# Reading a minibinder's interface with a NifU family protein

The target is a NifU family protein from Alphaproteobacteria, and the binder is a helical minibinder of 94 residues. All structures and binding changes described here are computed predictions, not experimental observations.

Target sequence: MFIQTESTPNPNSLKFLPGRQVMPQGTLDMRSANDAAASPLAAQLMALDGVEGVFYGIDFISVTKAASGDWTIIKPHVQARIMDFYMSGEVLLHPMQSANSEAPAEQSSDPIIREIMAVIETHIKPGVARDGGDVKFIEFDQGVVYLEMRGACAGCPAAGITLKSGIEKIMKTYIPEVNEVVSIT

Starting binder: SEEERELREVIRDLDELWDMYRMLQVLRERLKERRREGEPGLEEDRRKLERFIEELRENFREYREEYREFRERYGGDEEIERRMEELEEEIRRM

The binder's first helix lies against a target helix. Binder M23, V26 and L27 gather around target A80, with R22 beside target P76. Salt bridges flank this patch, joining binder D19 to target K75 and binder R30 to target D84. Binder D19, M20 and M23 also meet F2 in a target loop, while F52, on the binder's second helix, reaches target M87.

Each design is compared with the current lead, initially this starting binder. Substitutions always name binder residues.

## Along the target helix

Binder L27 rests against target A80 and M83. Is L27→N predicted to be a help, a hindrance or neither?

A hindrance. Asparagine keeps A80 and forms a hydrogen bond to target D84, but loses M83. The new bond probably cannot repay the loss of nonpolar contact.

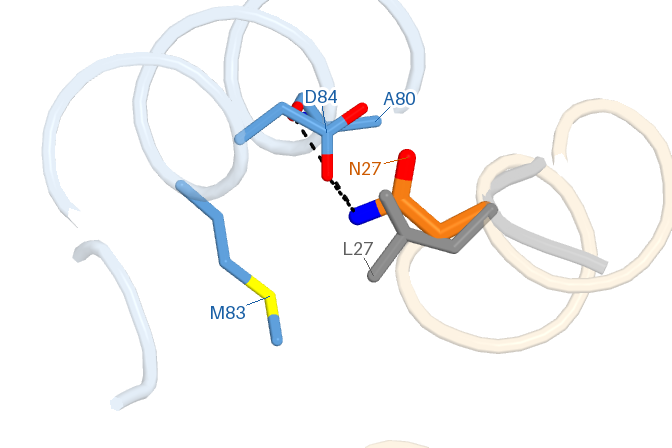
L27→N near target A80, M83 and D84, with the old side chain gray, the new one orange and target residues blue. The close-ups each come from a single predicted structure, whose polar contacts are dashed; the discussion ignores those that don't recur across predictions.

Binder R22 leans on target P76. Does R22→G leave the target more firmly bound in the model?

No, about as firmly, so the lead stays. Glycine only grazes P76, which suggests that the arginine side chain contributes little.

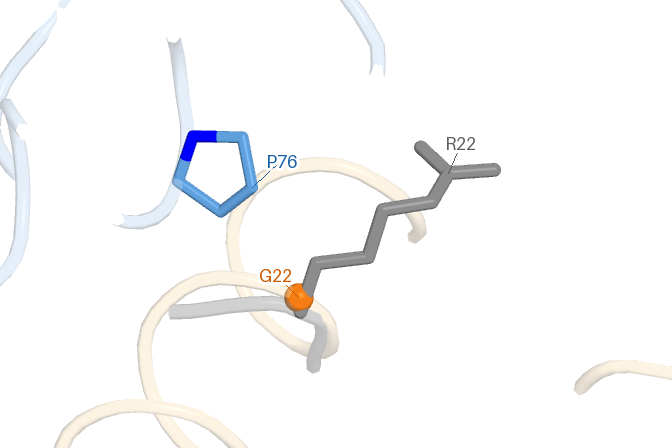
R22→G beside target P76.

Binder D19 touches target F2 and pairs with K75, while R30 pairs with target D84 and lies against the like-charged R81. With D19→L and R30→K, would the predicted hold be firmer?

No, far weaker, and the model finds no reliable placement for the binder. Leucine cannot form a salt bridge, and lysine offers fewer hydrogen bonds than arginine, so either substitution could be responsible.

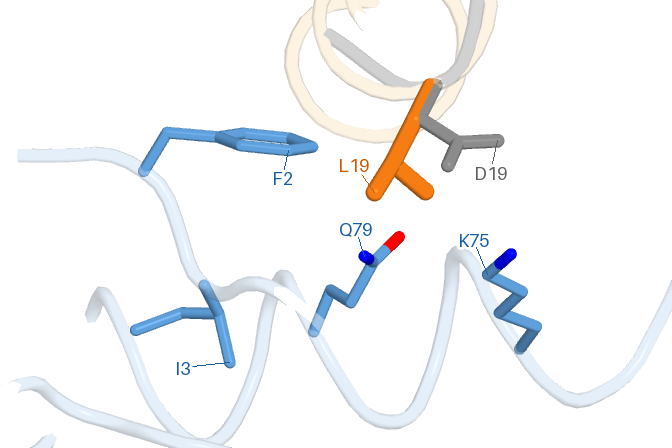
D19→L overlaid on the earlier pose, with target F2, I3, K75 and Q79.

## The target's F2 loop and the neighbouring helix

Binder R12 has no lasting target contact, and M20 touches target F2. Do R12→K and M20→F tighten or loosen the modelled complex?

They tighten it, and both pass into the new lead. Neither new residue touches the target consistently in this design, so contacts do not explain the gain, and neither can take the credit alone.

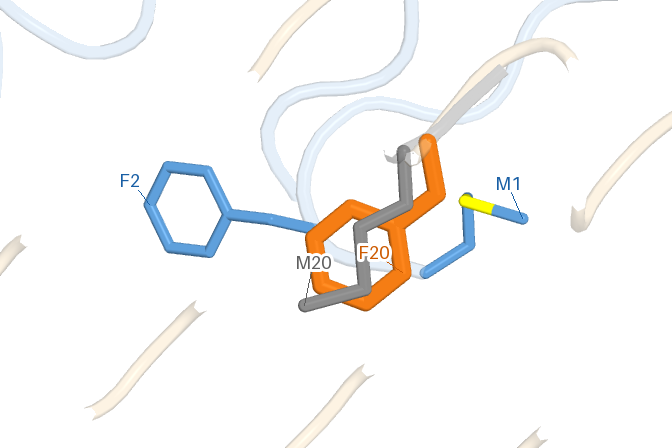
M20→F near target M1 and F2.

In this lead, binder F20 has no stable contact, while M23 meets target Q79, A80 and M83. Is predicted complex formation favoured or disfavoured by F20→I with M23→E?

Strongly disfavoured, with no dependable binding pose. Placing a charge in the largely nonpolar patch around M23 is a likely cause, though isoleucine may contribute.

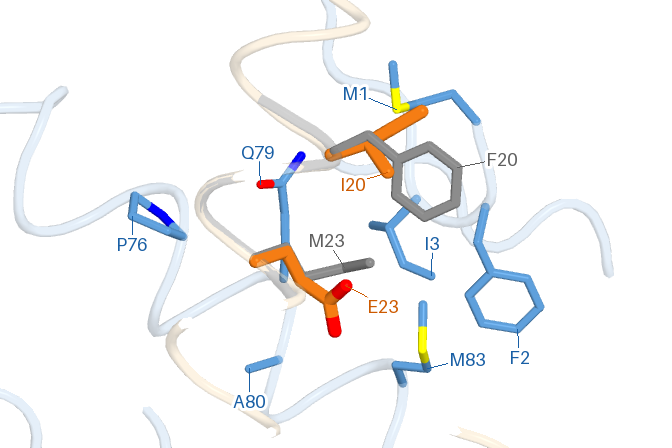
M23→E and F20→I overlaid on the earlier pose, with target M1, F2, I3, P76, Q79, A80 and M83.

Binder L17 makes no regular target contact, and R22 rests on target P76. How do L17→N and R22→K affect predicted affinity?

It decreases. Lysine still meets P76, and asparagine stays off the target. Since position 22 tolerates even glycine, suspicion falls on L17→N, which may unsettle the binder's own fold.

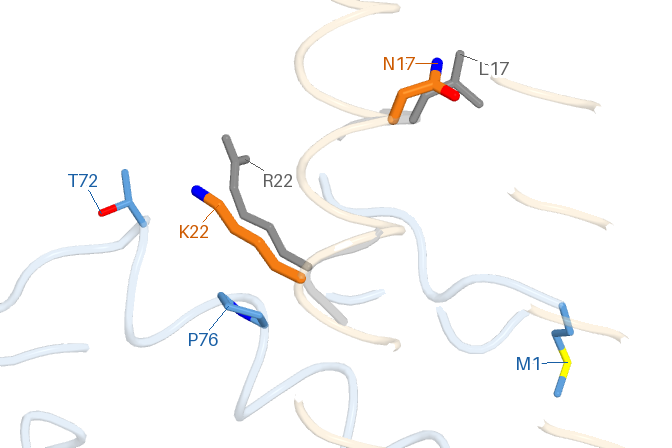
R22→K and L17→N, with target M1, T72 and P76.

## Around target A80, M83 and M87

Binder M23 spans target Q79, A80 and M83. What is the model's verdict on M23→V?

A hindrance. Valine touches P76, Q79 and A80 but misses M83, although binder L27 picks up that contact. A short, branched side chain probably fills this space less well and is also less suited to a helix.

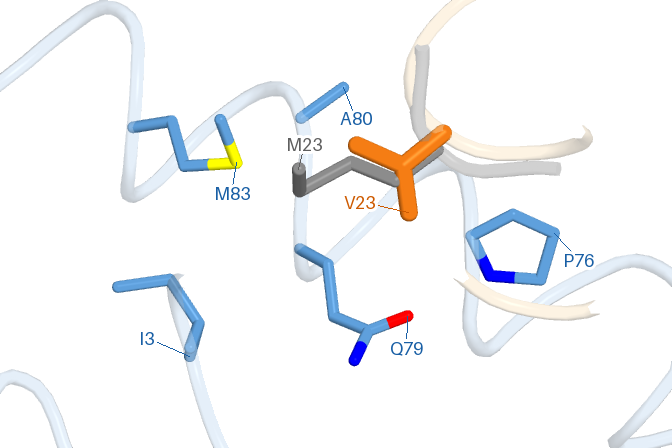
M23→V among target I3, P76, Q79, A80 and M83.

In the current lead, binder L27 touches only target A80. Does L27→M leave the target more firmly bound in the prediction?

Yes, more firmly, and this design becomes the lead. Methionine reaches A80, M83 and M87. Its longer, flexible, nonpolar chain seems to suit the two target methionines, consistent with the poorer result for short, polar asparagine.

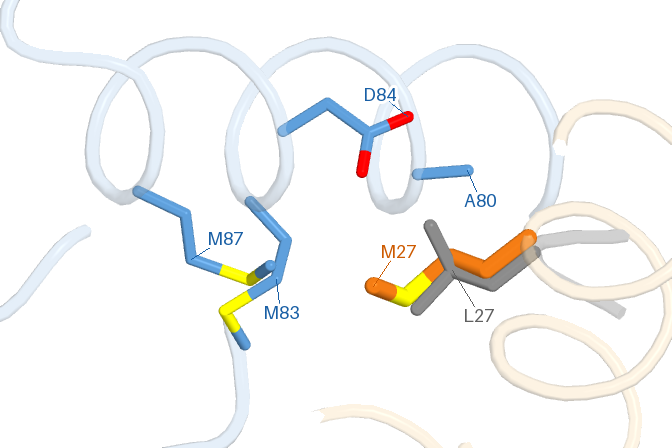
L27→M with target A80, M83, D84 and M87.

Binder F20 now touches target F2, and K48, on the second helix, meets target M87. Would F20→N with K48→R give a firmer predicted hold?

No, about the same, and neither is kept. Both new residues retain those contacts. Target F2 gains binder L24 and E55 as neighbours while losing D19, so the loop seems able to settle in more than one way.

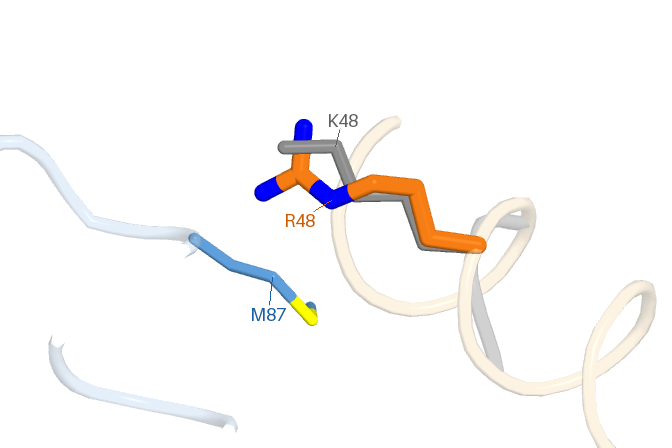
K48→R beside target M87.

## Both ends of the contact patch

Binder D19 meets target F2 and K75, and F52 lies against target M83 and M87. Do D19→E and F52→W tighten or loosen the computed complex?

They loosen it. Glutamate preserves the K75 salt bridge but loses F2, while tryptophan keeps M83 but loses M87. The bulkier ring may fit poorly, but the two effects cannot be separated.

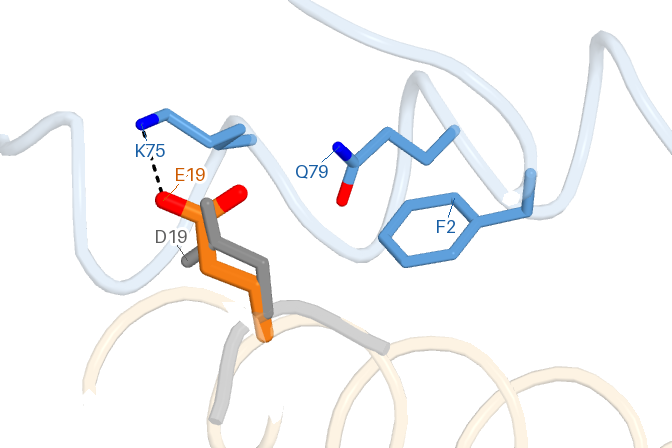
D19→E with target F2, K75 and Q79.

Binder D19 contacts target F2 and K75, while M27 covers target A80, M83 and M87. Does the model favour or disfavour complex formation with D19→L and M27→R?

It strongly disfavours it and cannot place the binder with confidence. The pair removes a salt-bridging acid and brings a charge to a nonpolar surface, and either could be costly.

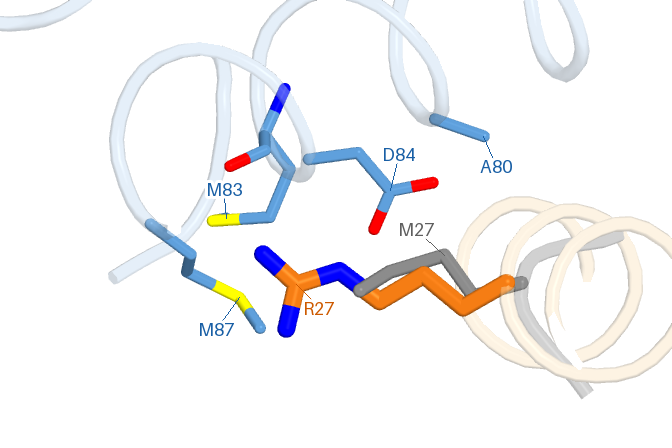
M27→R overlaid on the earlier pose, with target A80, M83, D84 and M87.

Binder E16 just brushes target F2 and Q4, and R22 touches target P76. What do E16→I and R22→K do to predicted affinity?

Nothing discernible, so the lead is unchanged. Isoleucine settles against F2, and lysine keeps P76. Extra contact at this edge appears to add little, and the result strengthens the case that L17→N caused the earlier decline.

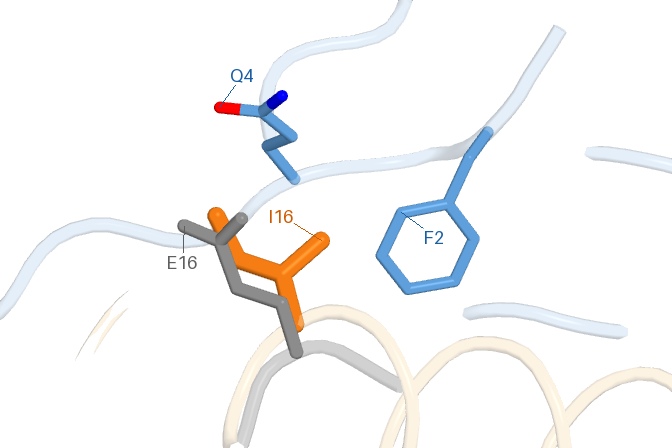
E16→I near target F2 and Q4.

Binder D19 lies by target F2 and bridges to K75, while E55 skims target M1. Is D19→L with E55→V a predicted help, a hindrance or neither?

A large hindrance. The binder adopts a different pose, with L19 against target V128 and V55 against target K169. All three designs containing D19→L fare far worse, suggesting that the K75 salt bridge helps position the binder, although that substitution is never tested alone.

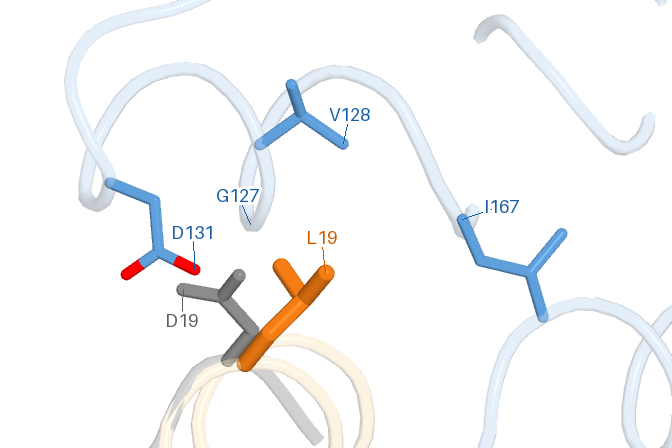
D19→L with the old binder overlaid on the new pose, near target G127, V128, D131 and I167.

## Target F2 and the surface by P76

Binder F20 touches target F2, and V26 nestles among target P76, H77 and A80. Do F20→Y and V26→H leave the target more firmly bound in the model?

No, far less firmly, and no convincing pose emerges. Position 20 has accepted quite different side chains, so the likelier cause is a larger, polar histidine crowding valine's niche. An effect of tyrosine cannot be excluded.

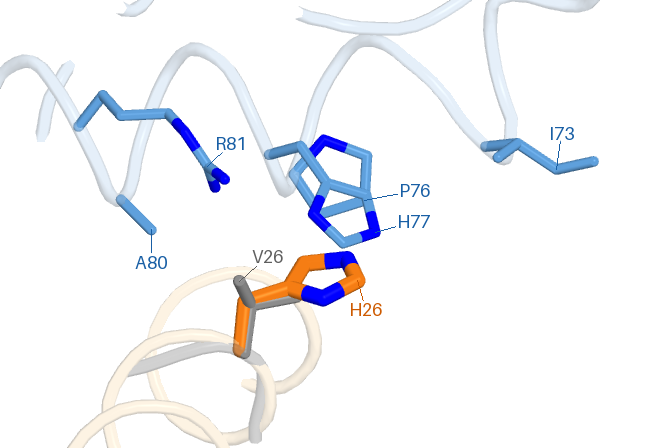
V26→H overlaid on the earlier pose, with target I73, P76, H77, A80 and R81.

Binder F20 sits against target F2. With F20→Q alone, would the predicted hold be firmer?

No, about as firm as before. Glutamine still touches F2, as binder L24, F52 and E55 now do, while D19 loses F2 and M23 loses target A80. An aromatic ring at position 20 therefore seems unnecessary in this lead.

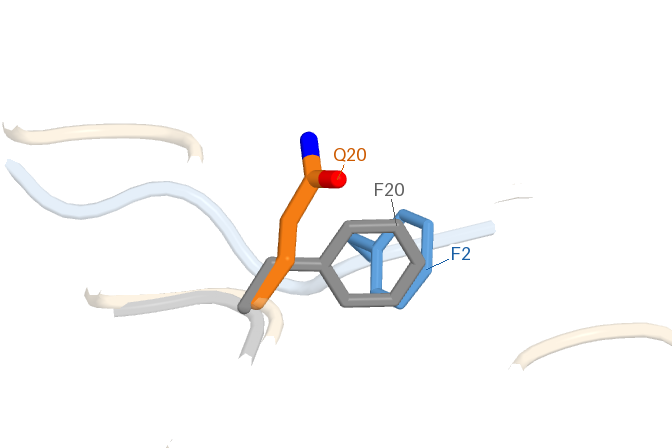
F20→Q beside target F2.

## What this target wants from a binder

The best design carries R12→K, M20→F and L27→M. Its interface is modelled with confidence, and it is predicted to bind far better than the starting binder.

Final binder: SEEERELREVIKDLDELWDFYRMLQVMRERLKERRREGEPGLEEDRRKLERFIEELRENFREYREEYREFRERYGGDEEIERRMEELEEEIRRM

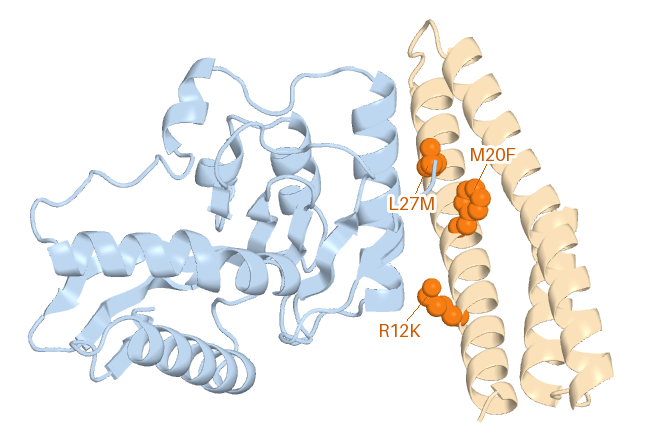
The final complex, with the target pale blue, the binder pale orange and side chains that differ from the start as orange spheres.

The predictions favour nonpolar coverage of the target helix from P76 to M87. The clearest evidence is for long, flexible methionines at binder positions 23 and 27, meeting target A80 and M83, with M27 extending to M87. Results from paired substitutions also support a compact valine at 26 and phenylalanine at 52. On either side, they favour keeping binder D19 opposite target K75 and, less certainly, binder R30 opposite target D84.

Binder positions 16, 20, 22 and 48 appear more forgiving. The changes to avoid are shorter or charged side chains at 23 and 27, and probably a bulky polar residue at 26, loss of the acid at 19, or a polar replacement for L17, even though it lies off the interface.